# Substitutions in a minibinder against a Pseudomonas immunity protein

The binder covered a mostly helical surface on a Pseudomonas immunity protein from a contact-dependent growth inhibition system. Acidic side chains flanked a patch of phenylalanine, glutamine and cysteine, and nearby loops presented histidine and tyrosine rings.

Target sequence: MVGEEYGDKDGSNKQDVKQDFEELFQFFGCYFHQDWMCMHNTADEVIQSFFMESYVDSILEVRTQIMVLLSSNKKEVELRQFLLSDMYCSYCYWFEWASGESWLLHILDLFDRQLLSLKA

Starting binder, 71 residues: MSKKDRRRIERIAKDIKRVAKASGPYSLAGITVGYKNEYHANILESLLSSLKKLLGPDDYKELVERIIAEL

A model of the two together, with the target as the first chain:
């Protein structure tokens, strides 16, 4: 019983967050890396490149983890820190979107449209 | 190894190349020999760690060498 007391206070440690959001870490870190604007003009173009380069399985897994993130009900300050610091997302979404939640919902709409187009 | 694991390895390798190409041709090589390239190093080190968990040491070395050769 004594061994978990301190660890539970750090319940959102970096290793646990990465394991729970491994696909999302790879999506944001690798597609929205610090130099993403050298390759694409807009965040939506980055997302389209992910669709063109990814198996449907990967698209579905990232979509699932975005939904899990939204379900965590993080406040805007916490969500921004999660995206920038934990997911290594180098896109300053607040210049174009009212909130991280609004940007994530937009991303889900793009994912849903892509998935529907693959079924057709 | 499962088909899911194989697809995971392929995706990690592809994303290593994506980040390494953006960082410059020597960034991945510097990380693999133990000196730090500050640019994208944390992302690349995390991806390499994920490959190590999925592969044995000989397969890991061979794949990393192939990735470097393709940059």
């Amino acid at each position: 019983m004594v061994g978990e007391e301190y660890g539970d206070k750090d319940g959102s440690n970096k290793q646990d967050v990465k394991q729970d959001f491994e696909e999302l870490f790879q999506f944001f870190g690798c597609y929205f890396h610090q130099d993403w604007m050298c390759m694409h003009n807009t965040a939506d173009e980055v997302i389209q490149s992910f669709f063109m380069e990814s198996y449907v399985d990967s698209i579905l897994e990232v979509r699932t983890q975005i939904m899990v993130l939204l379900s965590s009900n993080k406040k805007e300050v916490e969500l921004r820190q999660f995206l920038l610091s934990d997911m290594y997302c180098s896109y300053c979404y607040w210049f174009e979107w009212a909130s991280g939640e609004s940007w994530l919902l937009h991303i889900l709409d793009l994912f849903d449209r892509q998935l529907l187009s693959l079924k057709a | 190894m499962s088909k899911k694991d194989r697809r995971r390895i392929e995706r990690i390798a592809k994303d290593i190349k994506r980040v390494a190409k953006a960082s410059g041709p020597y960034s991945l090589a510097g990380i693999t020999v133990g000196y730090k390239n500050e640019y994208h190093a944390n992302i690349l080190e995390s991806l390499l760690s994920s490959l190590k968990k999925l592969l044995g040491p000989d397969d890991y070395k061979e794949l990393v060498e192939r990735i470097i050769a393709e940059l």

All structures and binding effects described here were inferred by computation, not observed.

## R11H and R18E

In binder helix 1, R11 formed a salt bridge with target E23 and touched Q26 and S58. Binder R18 paired with target E53 and contacted C30, Y31 and S49. Our model estimated that the two substitutions diminished binding. The mutant could not be placed reliably on the target. Probably, losing two positive charges and adding a negative one suited this acidic surface poorly.

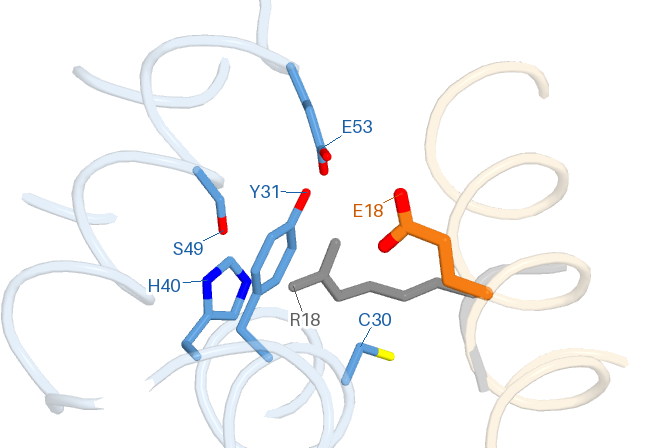
R18E (old side chain gray, new orange) is overlaid on the earlier pose, with target C30, Y31, S49 and E53 in blue. Here and below, any dashes link polar atoms that lie close in one sampled model; the text follows the consensus of the predictions, so the two can differ.

## Y39E, H40Y, S46V and K61E

In binder helix 4, Y39 touched target Q34, H40 touched target H33, and S46 met target K18 and F25. Binder K61 had no lasting contact. Next to the running best, still the starting design, this mutant was predicted to bind worse. Its placement was uncertain, and no single substitution could be blamed.

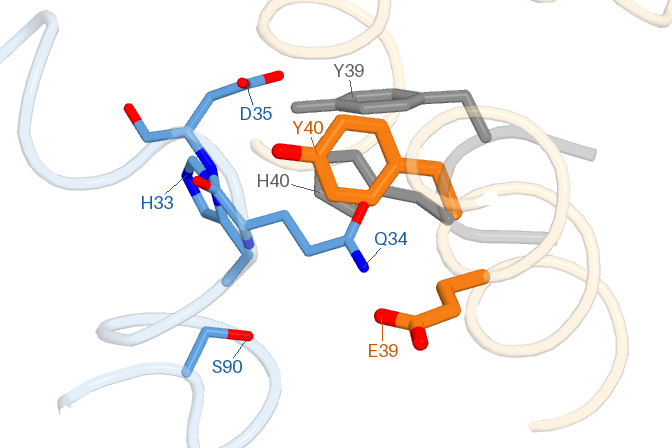
Y39E and H40Y are overlaid on the earlier pose beside target H33, Q34, D35 and S90.

## I12T

Binder I12, in helix 1, only grazed target Q26. In this model, I12T appeared to improve binding, and it was carried forward. Threonine hydrogen-bonded to Q26, suggesting that a small hydroxyl-bearing side chain suited that amide better than a hydrocarbon did. The gain came even though binder R11 lost a hydrogen bond to the same glutamine.

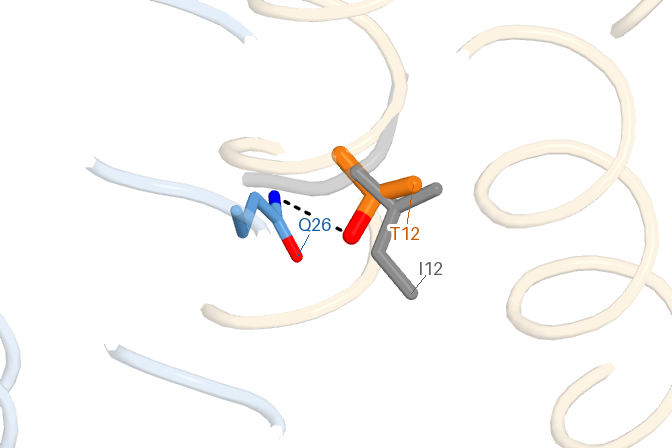
I12T is shown beside target Q26.

## N42T

Binder N42, in helix 4, lay against target Y88 and hydrogen-bonded to it. Our model estimated that N42T left binding about the same, and it was not kept. Threonine preserved the packing without the hydrogen bond, which therefore seemed to contribute little.

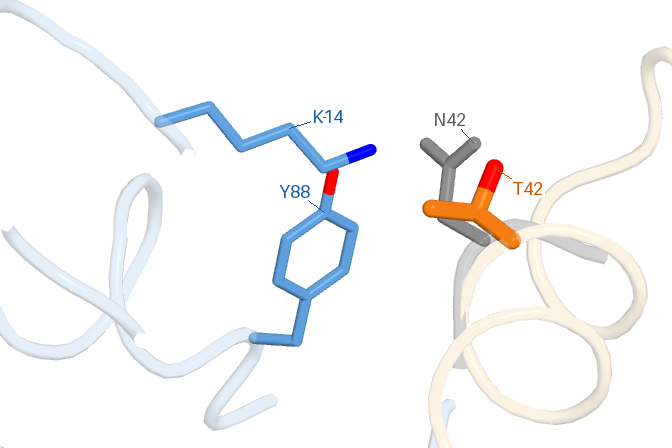
N42T is shown with target K14 and Y88.

## H40Y

Binder H40 rested on target H33 and hydrogen-bonded to D35. The H40Y mutant was predicted to bind better than the running best, and replaced it. Tyrosine lay against target H33 and Q34, hydrogen-bonding to H33, D35 and the backbone of Q34 and D35. Its longer, hydroxyl-tipped side chain probably engaged this loop more fully.

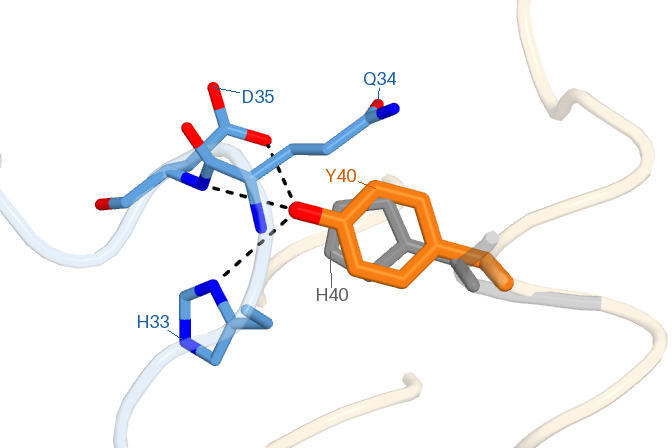
H40Y is shown with target H33, Q34 and D35.

## R8L and L47D

Binder R8, in helix 1, formed salt bridges with target E22 and E23 and a hydrogen bond with Q26. Binder L47, in helix 4, covered target Q26 and C30. In this model, the pair appeared to leave the binder far worse at binding. No dependable pose emerged. Both the loss of salt bridges and the cost of burying a carboxylate were plausible causes.

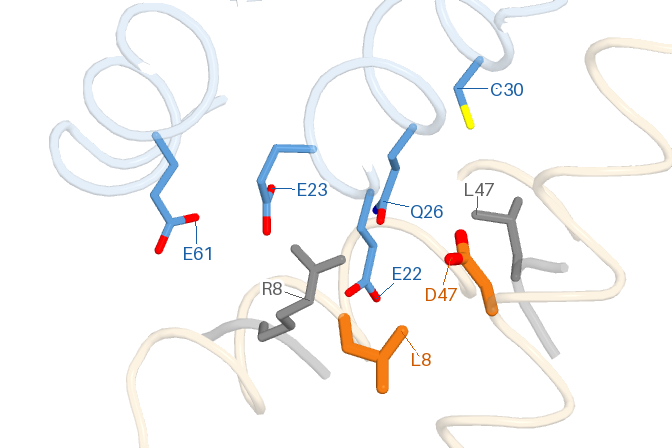
R8L and L47D are overlaid on the earlier pose near target E22, E23, Q26 and C30.

## R7A and R18A

Binder R7, in helix 1, lay on target Y55 and paired with D57, while binder R18 contacted target C30, Y31 and E53. Our model estimated that shortening both diminished binding. Neither alanine held a contact, and binder K14 lost its hydrogen bond to the target E53 backbone. The arginines' reach and charge likely mattered, although their shares could not be separated.

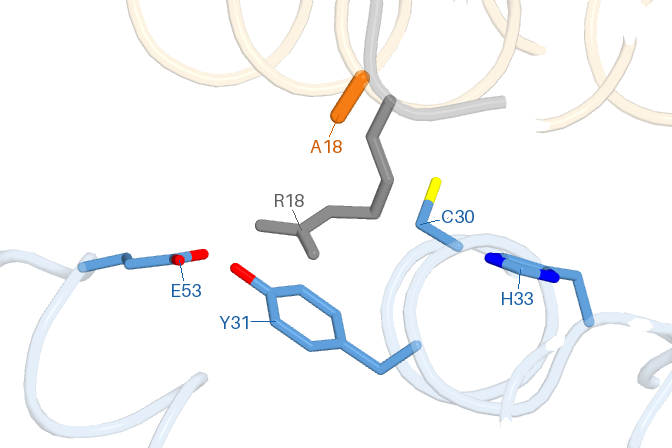
R18A is shown with target C30, Y31, H33 and E53.

## L47Y

Binder L47 sat against target Q26 and C30. Next to the running best, the L47Y mutant was predicted to bind worse. Tyrosine added packing against target F25 and hydrogen bonds to the backbone of Q26 and C30, while binder Y40 lost its bond to the target Q34 backbone. These contacts did not readily explain the decline, though the larger ring may have shifted the fit.

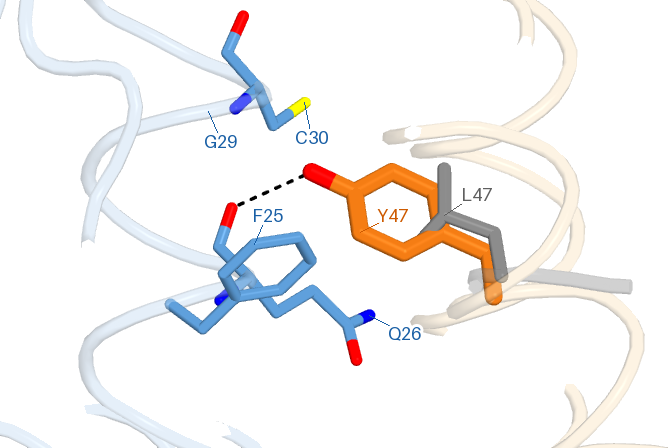
L47Y is shown with target F25, Q26, G29 and C30.

## K4L, R7F, R8L and E10D

Along binder helix 1, K4 paired with target E61, R7 with target D57, and R8 with target E22 and E23. Binder E10 hydrogen-bonded to target Y55. In this model, the substitutions appeared to make binding far worse. The mutant had no well-defined position, plausibly because three positive charges facing acidic residues had become hydrophobic groups.

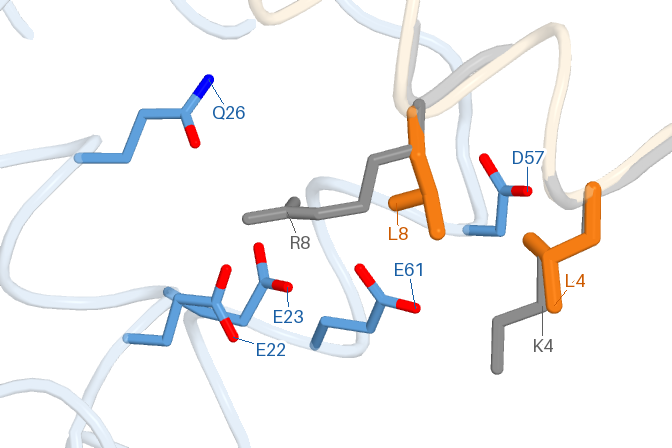
R8L and K4L are overlaid on the earlier pose near target E22, E23, Q26, D57 and E61.

## N42D

Binder N42 still touched target Y88 and shared a hydrogen bond with it. Our model estimated that N42D left binding essentially unchanged, so asparagine stayed. Aspartate kept both contacts. Together with the threonine result, this suggested a position tolerant of small polar side chains.

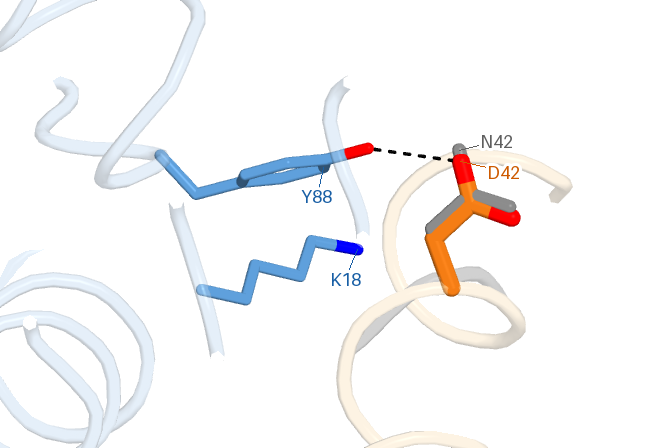
N42D is shown with target K18 and Y88.

## R8K and Y39E

Binder R8 engaged target E22, E23 and Q26, while binder Y39 contacted target H33, Q34, Y88 and S90. This mutant was predicted to bind better than the running best, and both substitutions were retained. Lysine kept the two salt bridges but lost the hydrogen bond to Q26. Glutamate hydrogen-bonded to Q34 and lay against Q34 and Y88. Conserved charge and the new bond may have helped, but neither substitution was tested alone here.

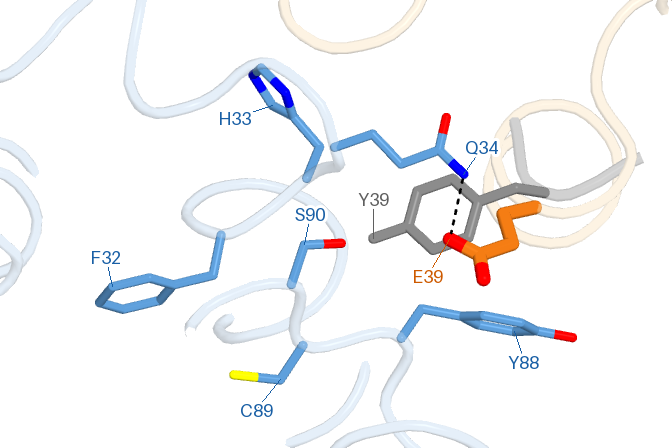
Y39E is shown with target H33, Q34, Y88 and S90.

## D15N, L28A, S46V and S50F

Binder D15, in helix 1, contacted target Q26 and C30, while binder L28, in helix 2, had no lasting contact. In helix 4, S46 touched target F25 and S50 brushed target E22. In this model, the set appeared to strengthen binding, and all four were carried forward.

Binder F50 spread across target Q19, E22, F25 and Q26, and binder V46 met target K18 and F25. Binder N15 kept the hydrogen bond to target Q26, and A28 stayed off the interface. Fuller nonpolar cover around F25 was a likely reason, though the credit belonged to the group.

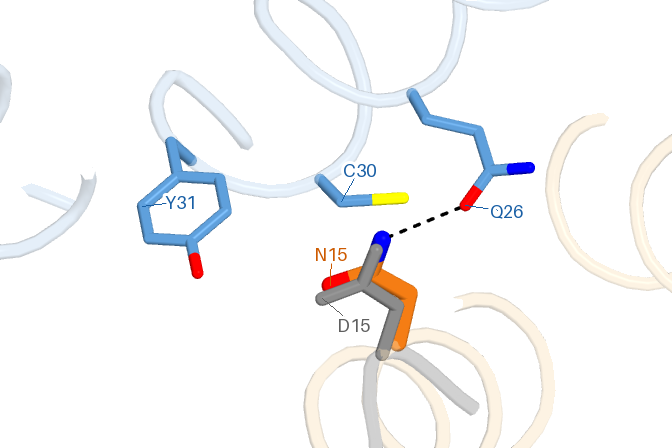
D15N is shown with target Q26, C30 and Y31.

## E39Y and K53Y

In binder helix 4, E39 contacted target Q34 and Y88, and K53 formed a salt bridge with target E22. Our model estimated that the two tyrosines diminished binding. Binder Y39 recovered its earlier loop contacts, whereas Y53 found no steady partner. Losing the salt bridge, the hydrogen bond to Q34, or both could account for the result.

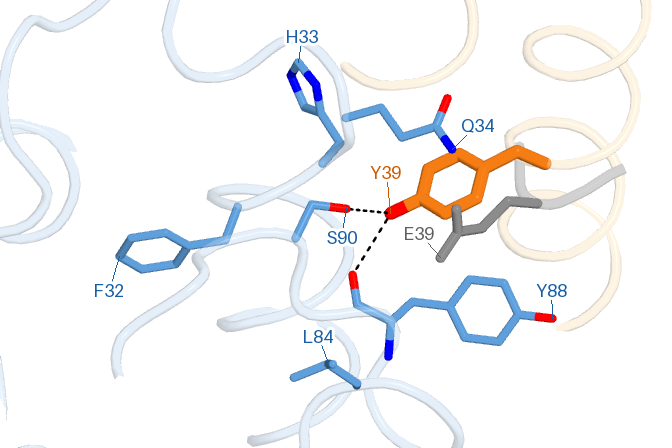
E39Y is shown with target H33, Q34, Y88 and S90.

## R7F, E10F, Y40L and V46R

Binder R7 and E10 both met target Y55, with R7 also pairing with target D57. Binder Y40 held the target loop from H33 to D35, and binder V46 touched target K18 and F25. Next to the running best, this mutant was predicted to bind far worse. No reliable complex was obtained. The substitutions removed several polar groups and may have pushed a positive charge toward K18.

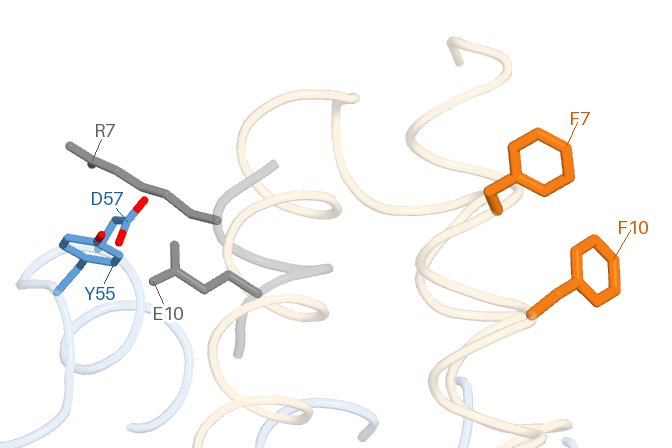
R7F and E10F are overlaid on the earlier pose beside target Y55 and D57.

## A41M

Binder A41, in helix 4, made no persistent contact with the target. In this model, A41M appeared to leave binding no better or worse, and it was not adopted. Methionine also stayed clear of the target, the likely reason. Binder K4 regained a salt bridge with target E61 without evident benefit.

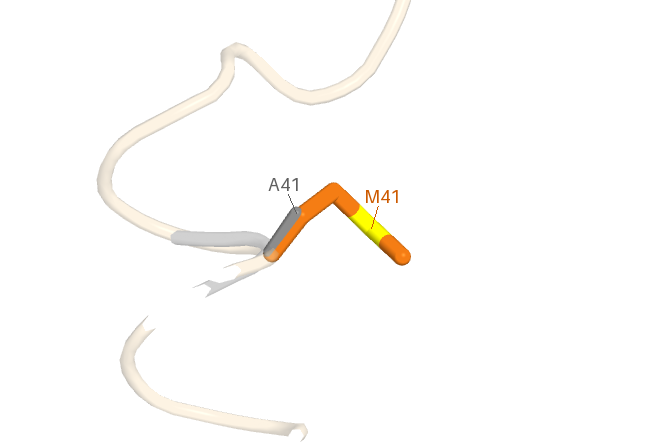
A41M is shown with no target residue near enough to be drawn.

## K4R, K14E, S49A and K53R

Binder K4 and S49 only skimmed target E61 and Q19, respectively. Binder K14 hydrogen-bonded to the target E53 backbone, and binder K53 paired with target E22. Our model estimated that the substitutions made little difference to binding, and the running best stood. Binder R4 paired with target E61 and R53 kept its salt bridge, but E14 lost contact and A49 merely brushed target Q15. Gains and losses may have cancelled, or each may have been minor.

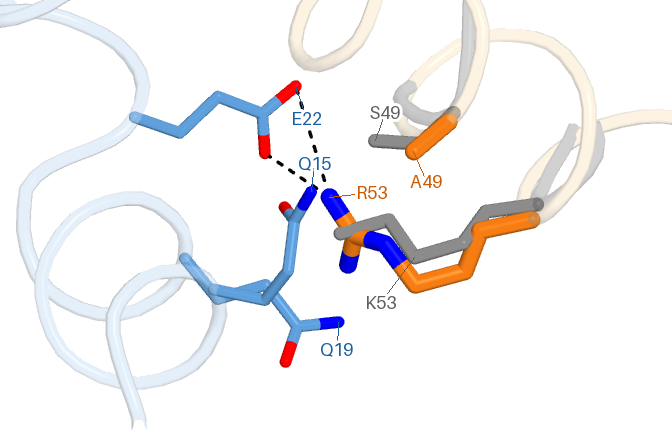
K53R and S49A are shown with target Q15, Q19 and E22.

## What this target wanted from a binder

The best design overall carried R8K, I12T, D15N, L28A, Y39E, H40Y, S46V and S50F, and was predicted to bind far better than the start.

Final sequence: MSKKDRRKIERTAKNIKRVAKASGPYSAAGITVGYKNEEYANILEVLLSFLKKLLGPDDYKELVERIIAEL

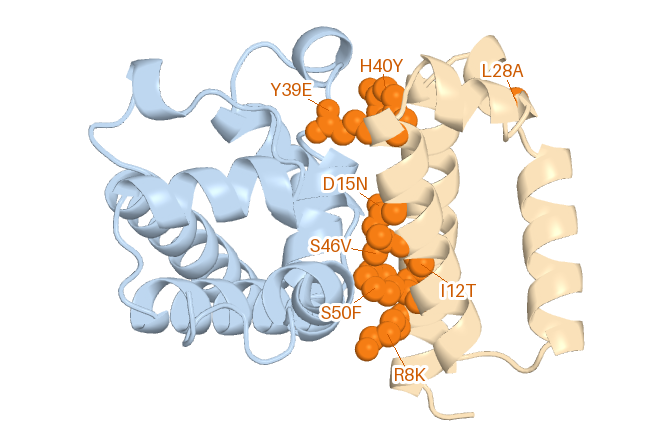
The final complex is shown with the target pale blue, the binder pale orange and the substituted side chains as orange spheres.

On binder helix 1, the predictions favored long, positive side chains at positions 7, 11 and 18, facing target D57, E23, E61 and E53. Lysine was acceptable at position 8, although it held no steady contact in the final complex. Small polar residues at 12 and 15 supplied hydrogen bonds to target Q26.

On binder helix 4, they favored tyrosine at 40 and glutamate at 39 against the target's H33 to D35 loop. Nonpolar residues at 43, 46, 47 and 50 surrounded target F25, and a positive residue at 53 faced target E22. Binder positions 41 and 42 tolerated the changes tried. Only I12T and H40Y improved predicted binding as single substitutions. Context mattered too, since Y39E, H40Y and S46V had fared worse when combined with K61E in the starting design.

The predictions disfavored stripping arginines from helix 1, and replacing binder L47 with a bulky tyrosine or, less certainly, a charged aspartate.